# Shaping a helical minibinder against PilT

The starting design is a 65-residue minibinder that lays two helices against the twitching motility protein PilT from Bacillota. Structures are modelled, and each gain or loss in binding is assessed by computation rather than measurement.

Target sequence: MIKLIIGNEGTGKTKRLLDAANNAVADAKGHIVYLDKSGRHMFEINNKVRLIDVSEFGFHTSDEFFGFVNGIISQDRDIEQFYFDSFKKLANIEVSDLDVILKKFDEISSKYNISFFIAMSAEEKDIPDCYKDQIIR

Starting binder: QMSLEEVLEHAAKLAELLASWARKYKGGKMSKEEAFSNGLGSFKALASILIQKWLKEELEKEKKQ

Predicted complex (target, then binder):
């Protein structure tokens, strides 16, 4: 499944994402991955959550980002939850690209039985209709 | 220290993923540019994993010294 945390900048999306990842540790049967572009949150996250800081890599296209995520999954088949902070910046996309990229992530979510939690600056109107029910209040 | 078996296992998993991108290209389901970009991302993922494992091992050695 995919879950979305959206809102304007400064609305607490990152804190909500971090809290969700940290709270998942107690009941997790597999691995939890948190992907962040800056690494600035390493002291706020439970050490059982696998923080991946991609500030050193940079992705030129969303295809490269998608290949990266598939690469992480291929190396750890025990991943059950995947958290993305600042998703538009991570994937190098605009909101007009969400229809395509969310469908690609939805496919691998079903294929690998992985839950994706996605935080990004967006309004509800920017979200494809088929994913609006996945927005977390 | 990462064992030879671990390195070969990581390499085998990456090889399988790269082959899957290539098959999508050969089957007409993915462009050459898309397959290359996906592959580059997959290489970066393995690099990220190996670097993180190496750093953890170096930190553990320092604690024991």
């Amino acid at each position: 499944m995919i879950k979305l945390i959206i809102g304007n900048e400064g609305t607490g999306k990152t804190k909500r994402l971090l809290d969700a990842a940290n709270n998942a540790v107690a009941d997790a049967k597999g691995h939890i991955v948190y992907l962040d572009k800056s690494g600035r949150h390493m002291f706020e996250i439970n050490n059982k959550v696998r923080l991946i800081d991609v500030s050193e890599f940079g992705f030129h296209t969303s295809d490269e980002f998608f290949g990266f995520v598939n690469g992480i999954i291929s190396q750890d088949r025990d991943i059950e939850q995947f958290y993305f902070d600042s998703f538009k910046k991570l994937a190098n996309i605009e909101v007009s690209d969400l229809d395509v990229i969310l469908k690609k992530f939805d496919e691998i979510s079903s294929k690998y039985n992985i839950s994706f939690f996605i935080a990004m600056s967006a309004e509800e109107k920017d979200i494809p209709d088929c994913y609006k029910d996945q927005i977390i209040r | 220290q990462m064992s030879l078996e671990e390195v070969l296992e990581h390499a085998a998993k990456l090889a399988e993923l790269l082959a899957s991108w290539a098959r999508k290209y050969k089957g007409g389901k993915m462009s050459k540019e898309e397959a290359f970009s996906n592959g580059l991302g997959s290489f970066k993922a393995l690099a990220s994993i190996l670097i993180q494992k190496w750093l953890k091992e170096e930190l553990e050695k320092e604690k024991k010294q």

The binder's second helix makes most of the contacts. Its Asn38 and Ser42 meet target Gly67, while its Lys44, Ala45 and Ile49 cover a hydrophobic patch that includes target Phe57, Phe68 and Ile72. From the first helix, His10, Lys13, Leu17 and Trp21 line a target helix between Phe66 and Gln75.

Each trial mutates the current lead, the best binder so far, which is initially the starting design.

## The second helix and its polar anchors

Trial 1. The binder with Asn38Glu + Ser48Ile + Gln52Ile is predicted to be a much weaker hit than the current lead, and cannot be placed reliably on PilT. Asn38 rests against target Gly67, so a glutamate here may be repelled by nearby target Asp63 and Glu64. Ser48 only grazes the hydrophobic patch, but Gln52 hydrogen-bonds to the backbone of target Leu51, which an isoleucine side chain cannot do.

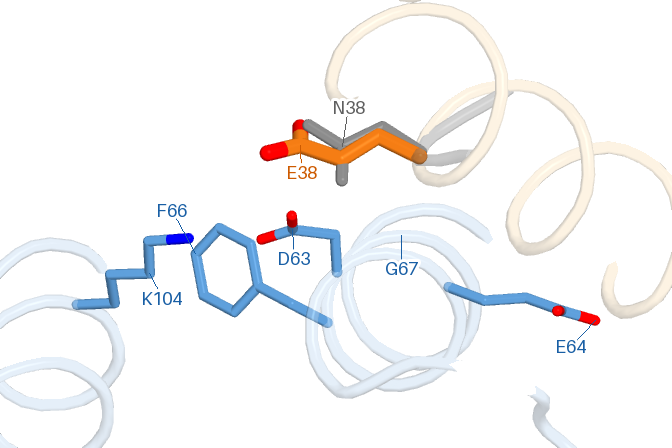
Asn38Glu near target Asp63, Glu64 and Gly67, with the old side chain gray, the new one orange and target residues blue. Throughout, dashed lines are the polar contacts of just the one model drawn; the discussion ignores those that don't recur across predictions.

Trial 2. The Asn38Ser + Leu46Met + Ile49Ala substitutions sharply reduce predicted affinity, leaving the binding mode uncertain. Leu46 merely brushes target Gln75. The other mutations shorten side chains that cover target Gly67, Ile72 and Gln75, and could leave gaps.

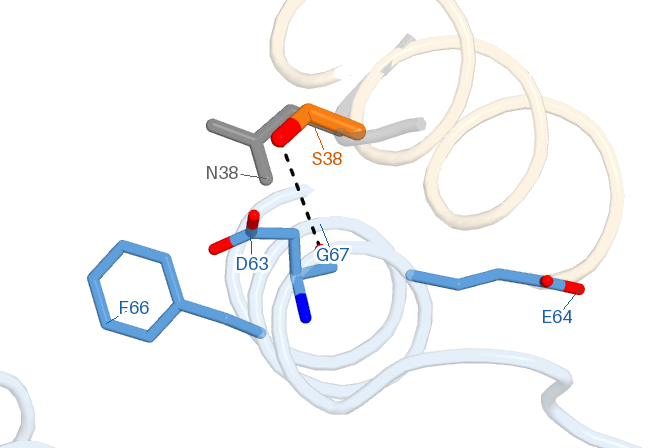
Asn38Ser beside target Asp63, Phe66 and Gly67.

Trial 3. Under His10Tyr + Lys44Ile, computed affinity moves steeply downward, and no dependable complex emerges. His10 hydrogen-bonds to target Gln75. Lys44 lays its hydrocarbon stem along target Phe57 and Phe68, while its amine engages target Glu64 and the Gly58 backbone. Isoleucine offers hydrocarbon but neither the reach nor the charge, although either mutation could be responsible.

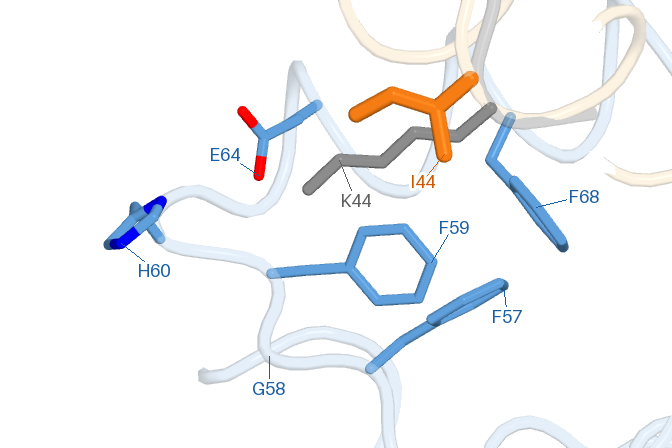
Lys44Ile among target Phe57, Gly58, Glu64 and Phe68.

Trial 4. With His10Thr + Leu14Ile + Glu34Asp, the binder is a far weaker predicted hit, with no well-defined placement. His10 and, marginally, Leu14 contact target Gln75. Glu34 forms a salt bridge with target Lys104 despite lying near the like charge of target Asp63. The shorter threonine and aspartate may fail to reach their polar partners.

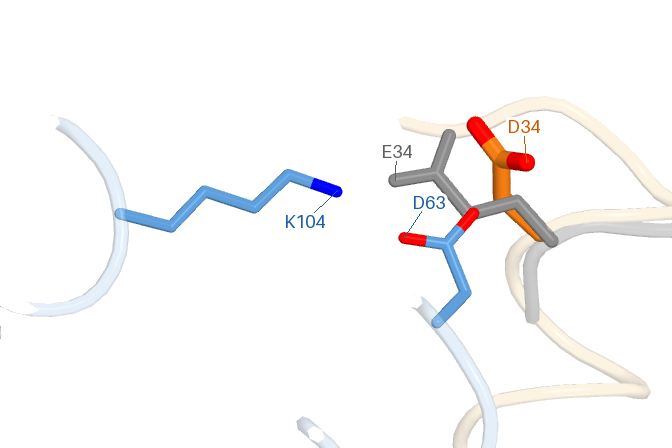
Glu34Asp beside target Asp63 and Lys104.

## Along the central target helix

Trial 5. The Glu16Asp + Asn38Ser substitutions reduce predicted affinity. Neither residue at position 16 holds a steady contact. Where Asn38 sits firmly against target Gly67, serine only skims it and target Asp63, suggesting that position 38 needs a longer side chain.

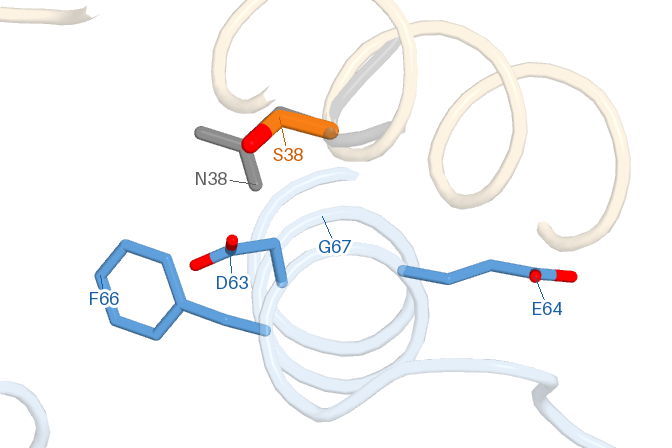
Asn38Ser with target Asp63, Glu64 and Gly67.

Trial 6. Under Leu14Phe + Leu17Asn + Ile49Leu, modelled affinity falls a long way, and the binder's position becomes uncertain. Asparagine replaces the nonpolar cover that Leu17 gives target Asn70 and Ser74. The other mutations reshape side chains next to target Gln75, and the three effects cannot be separated.

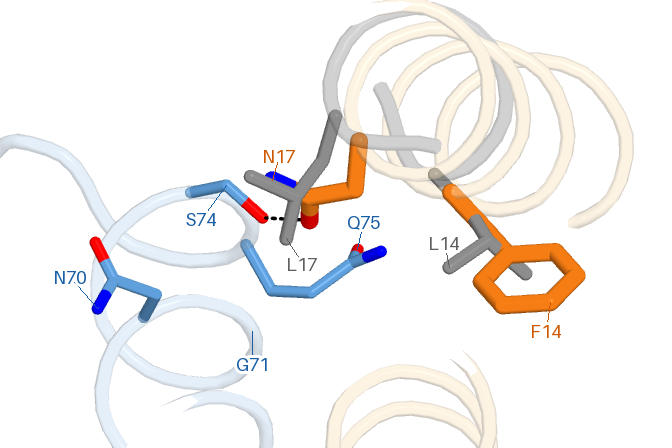
Leu17Asn and Leu14Phe facing target Asn70, Ser74 and Gln75.

Trial 7. The binder with Ser37Asn + Asn38Gln + Ser42Ala is predicted to be a much stronger hit and becomes the current lead. Asn37 keeps serine's contact with target Asp63. Gln38 extends beyond target Gly67 to Asp63 and Phe66, adding reach without negative charge. Ala42 gives up serine's side-chain hydrogen bond to target Gly67 but retains the backbone one.

Binder Trp21 also shifts from target Phe66 to Gly67, and binder Leu17 leaves target Ser74. A snugger fit around the glycine is a plausible explanation, but the credit belongs to the three mutations together.

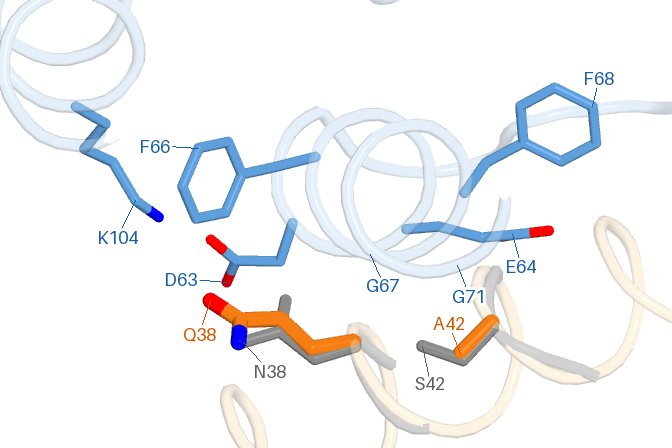
Asn38Gln and Ser42Ala against target Asp63, Phe66 and Gly67.

## The middle of the second helix

Trial 8. The Ala42Lys + Leu46Tyr substitutions greatly reduce predicted affinity and yield no trustworthy complex. Ala42 approaches target Gly67 closely enough for their backbones to interact, which probably leaves little room for lysine. Tyrosine adds further bulk where Leu46 just reaches target Gln75.

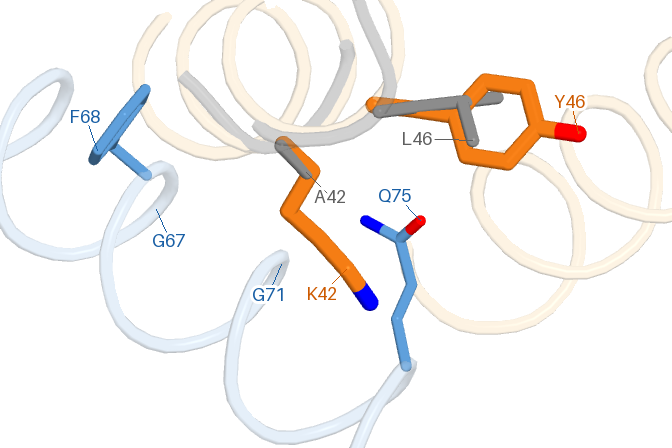
Ala42Lys and Leu46Tyr near target Gly67, Gly71 and Gln75.

Trial 9. Under Gln38Asp + Leu40His + Lys44Gln, computed affinity drops steeply, and the binding mode is unresolved. Aspartate shortens position 38 and brings negative charge toward target Asp63. Histidine replaces a leucine lying against target Glu64, and glutamine cannot reproduce the salt bridge from Lys44 to that same glutamate.

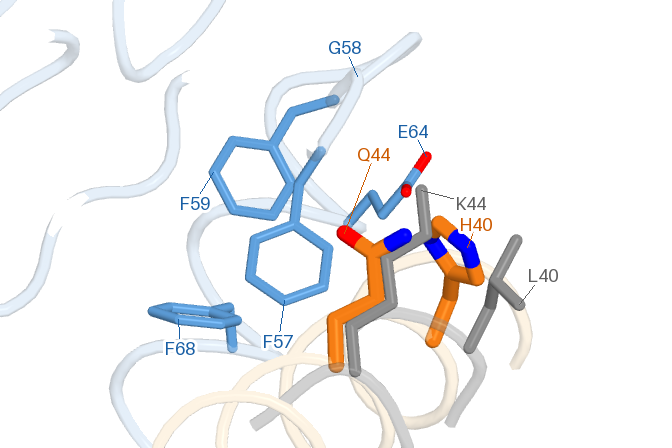
Lys44Gln and Leu40His near target Phe57, Glu64 and Phe68, with the variant superimposed on the earlier design's pose.

Trial 10. The binder with Glu34Leu + Asn37Tyr + Leu40Glu is a much weaker predicted hit. All three positions keep touching the target, Tyr37 adds target Thr61, and binder Leu17 regains target Ser74. However, Leu34 loses the salt bridge to target Lys104, and Glu40 places a like charge beside target Glu64. Poorer electrostatics seem to outweigh the extra contact.

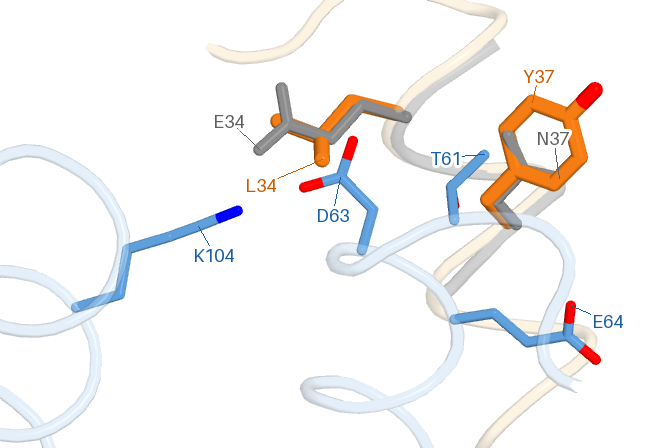
Asn37Tyr and Glu34Leu beside target Thr61, Asp63 and Lys104.

Trial 11. The Leu17Trp + Lys44Gln + Ala45Gln substitutions strongly reduce expected affinity, and the model finds no reliable fit. Tryptophan enlarges the side chain facing target Asn70, and Gln44 again removes the charge paired with target Glu64. Ala45 nestles among target Phe68, Gly71 and Ile72, where glutamine is probably too large.

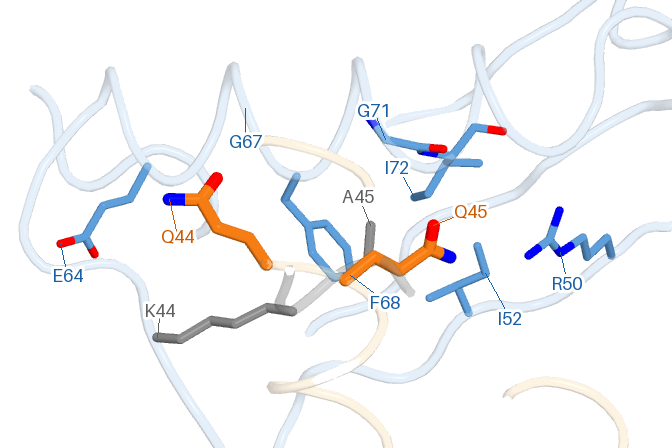
Ala45Gln and Lys44Gln near target Glu64, Phe68, Gly71 and Ile72.

## The hydrophobic patch and its borders

Trial 12. Under Glu6Asp + Ser48Tyr, predicted affinity moves upward, and this variant becomes the current lead. Position 6 has no lasting contact before or after. Ser48 touches target Phe57 and Phe68, whereas the tyrosine ring spans target Ile52 and Phe57. Binder Gln38 also gains a hydrogen bond to target Lys104. Better coverage of the patch is the likeliest cause, though tyrosine is not tested alone.

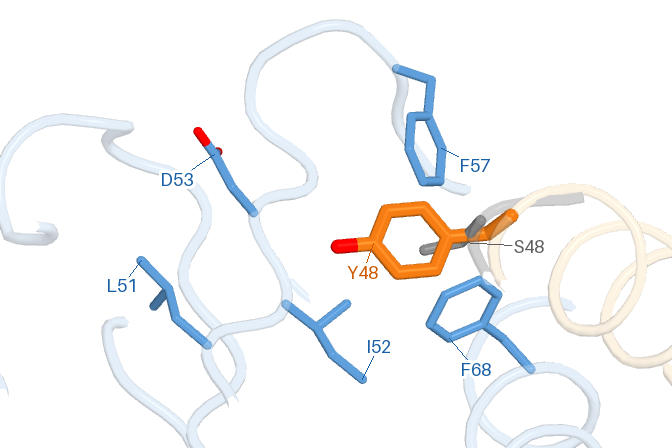
Ser48Tyr against target Ile52, Phe57 and Phe68.

Trial 13. The binder with Glu34Gln + Tyr48Phe + Ile49Thr is predicted to be a weaker hit than the current lead. Phe48 keeps the ring contacts with target Ile52 and Phe57. Thr49 trades contact with target Ile72 and Gln75 for a hydrogen bond to target Arg50, and binder Gln52 bonds to that arginine and the target Leu51 backbone. Meanwhile, both Gln34 and Gln38 lack the earlier links to target Lys104, which may explain the decline.

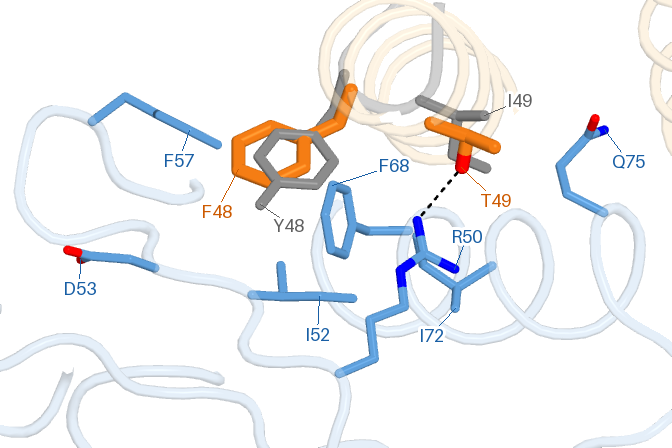
Tyr48Phe and Ile49Thr near target Arg50, Ile52, Phe57 and Ile72.

Trial 14. The Lys13Gln + Ala45Leu substitutions markedly reduce predicted affinity, with no convincing placement. Glutamine shortens the side chain lying along target Ser74 and Gln75. Leucine should suit the nonpolar surroundings of Ala45 chemically, but a side chain facing target Gly71 at such close range probably has to be small.

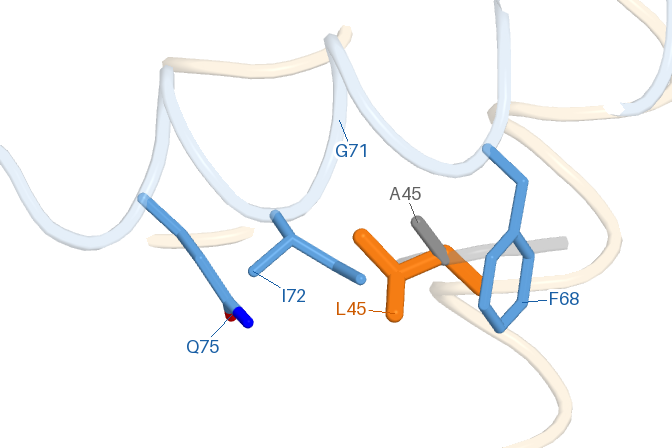
Ala45Leu facing target Phe68, Gly71 and Ile72.

Trial 15. Under Glu34Asp + Ala42Arg, modelled affinity plunges, and the complex is poorly defined. Aspartate may again fall short of target Lys104. Arginine, like lysine earlier, is likely to obstruct the close approach of position 42 to target Gly67.

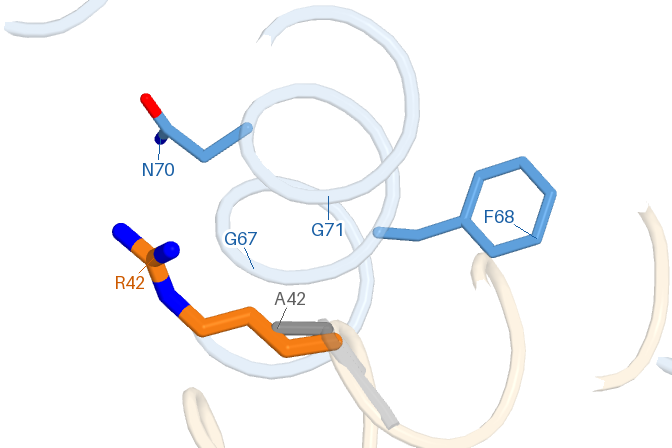
Ala42Arg beside target Gly67, Asn70 and Gly71.

Trial 16. With Lys13Tyr + Ala45Leu + Tyr48Gln, the binder is a far weaker predicted hit and has no settled orientation. Tyr13 puts a rigid ring where lysine meets target Ser74 and Gln75, and Gln48 removes the ring covering target Ile52 and Phe57. The recurrence of Leu45 supports crowding near target Gly71 without proving it.

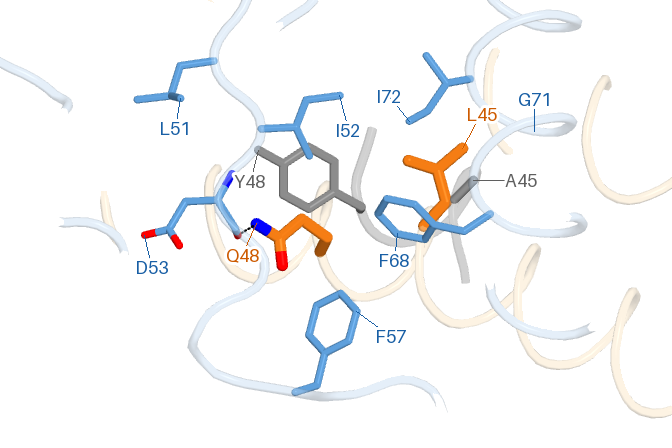
Tyr48Gln and Ala45Leu near target Ile52, Phe57, Phe68 and Gly71.

## The first helix and the rim

Trial 17. The Leu17Gln + Trp21His substitutions greatly reduce predicted affinity. Gln17 exchanges contact with target Asn70 for a hydrogen bond to target Ser74, while His21 loses tryptophan's hold on target Gly67 and Asn70. Binder Tyr48 gains a bond to the target Leu51 backbone, but binder Lys13, Gln38 and Ala42 lose their respective links to target Ser74, Lys104 and Gly67. The larger hydrophobic residues appear to help seat both helices.

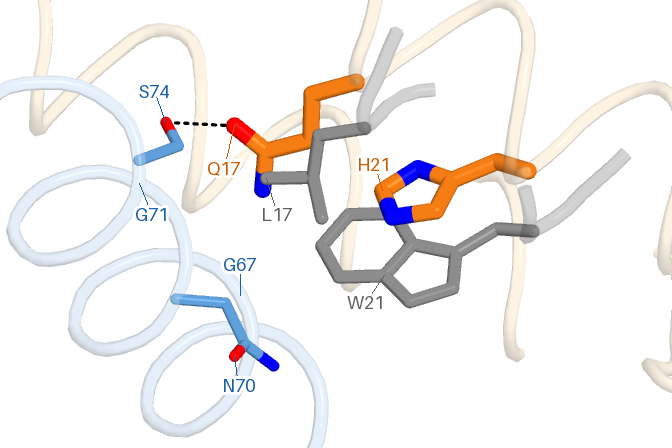
Leu17Gln and Trp21His facing target Gly67, Asn70 and Ser74.

Trial 18. Under Ser20Glu + Ile49Thr + Gln52Glu, predicted affinity moves upward, giving a new lead. Ser20 and Gln52 have no steady contacts in the previous lead, whereas Glu20 forms a salt bridge with target Lys111 and Glu52 forms one with target Arg50. Thr49 again leaves target Ile72 and Gln75 to hydrogen-bond to Arg50, and binder Lys13 loses target Gln75. Since Thr49 also appears in a weaker variant, the new charge pairs are the more plausible source of the gain.

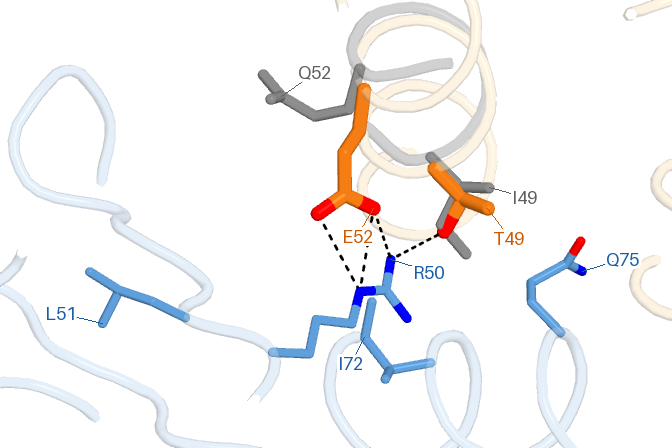
Ile49Thr and Gln52Glu near target Arg50, Ile72 and Gln75.

## The assembled interface

The best design overall carries Glu6Asp + Ser20Glu + Ser37Asn + Asn38Gln + Ser42Ala + Ser48Tyr + Ile49Thr + Gln52Glu, from trials 7, 12 and 18. It is predicted to bind far better than the starting design, and its interface is modelled with confidence. In this model, binder Glu16 also pairs with target Arg77, and binder Tyr48 hydrogen-bonds to the backbone of target Asp53.

Final binder: QMSLEDVLEHAAKLAELLAEWARKYKGGKMSKEEAFNQGLGAFKALAYTLIEKWLKEELEKEKKQ

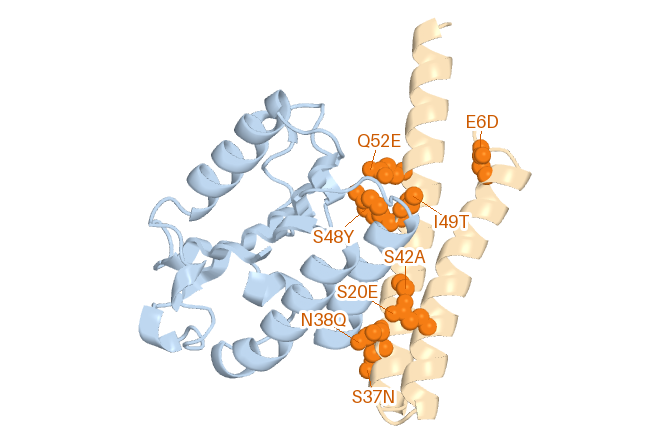
The final complex, with PilT pale blue, the binder pale orange and side chains that differ from the start shown as orange spheres.

## What PilT asks of a binder

The predictions favor a close-fitting core, although every preference is inferred from combined mutations. Binder positions 42 and 45 do best with alanine opposite target Gly67 and Gly71. Around them, the models favor a long, neutral glutamine at 38, an aromatic ring at 48 over target Ile52 and Phe57, and Leu17 and Trp21 against the target helix. Binder Lys44 supplies both a nonpolar stem for the target phenylalanines and a charge for target Glu64.

At the rim, the predictions favor complementary polar groups. Binder glutamates at 20, 34 and 52 meet target Lys111, Lys104 and Arg50, respectively, while binder His10 bonds to target Gln75 and Thr49 to target Arg50.

They disfavor bulk at binder positions 42 and 45, acids at 38 or 40 near target Asp63 and Glu64, smaller polar replacements at 17 and 21, and giving up the charge or reach of Glu34 and Lys44.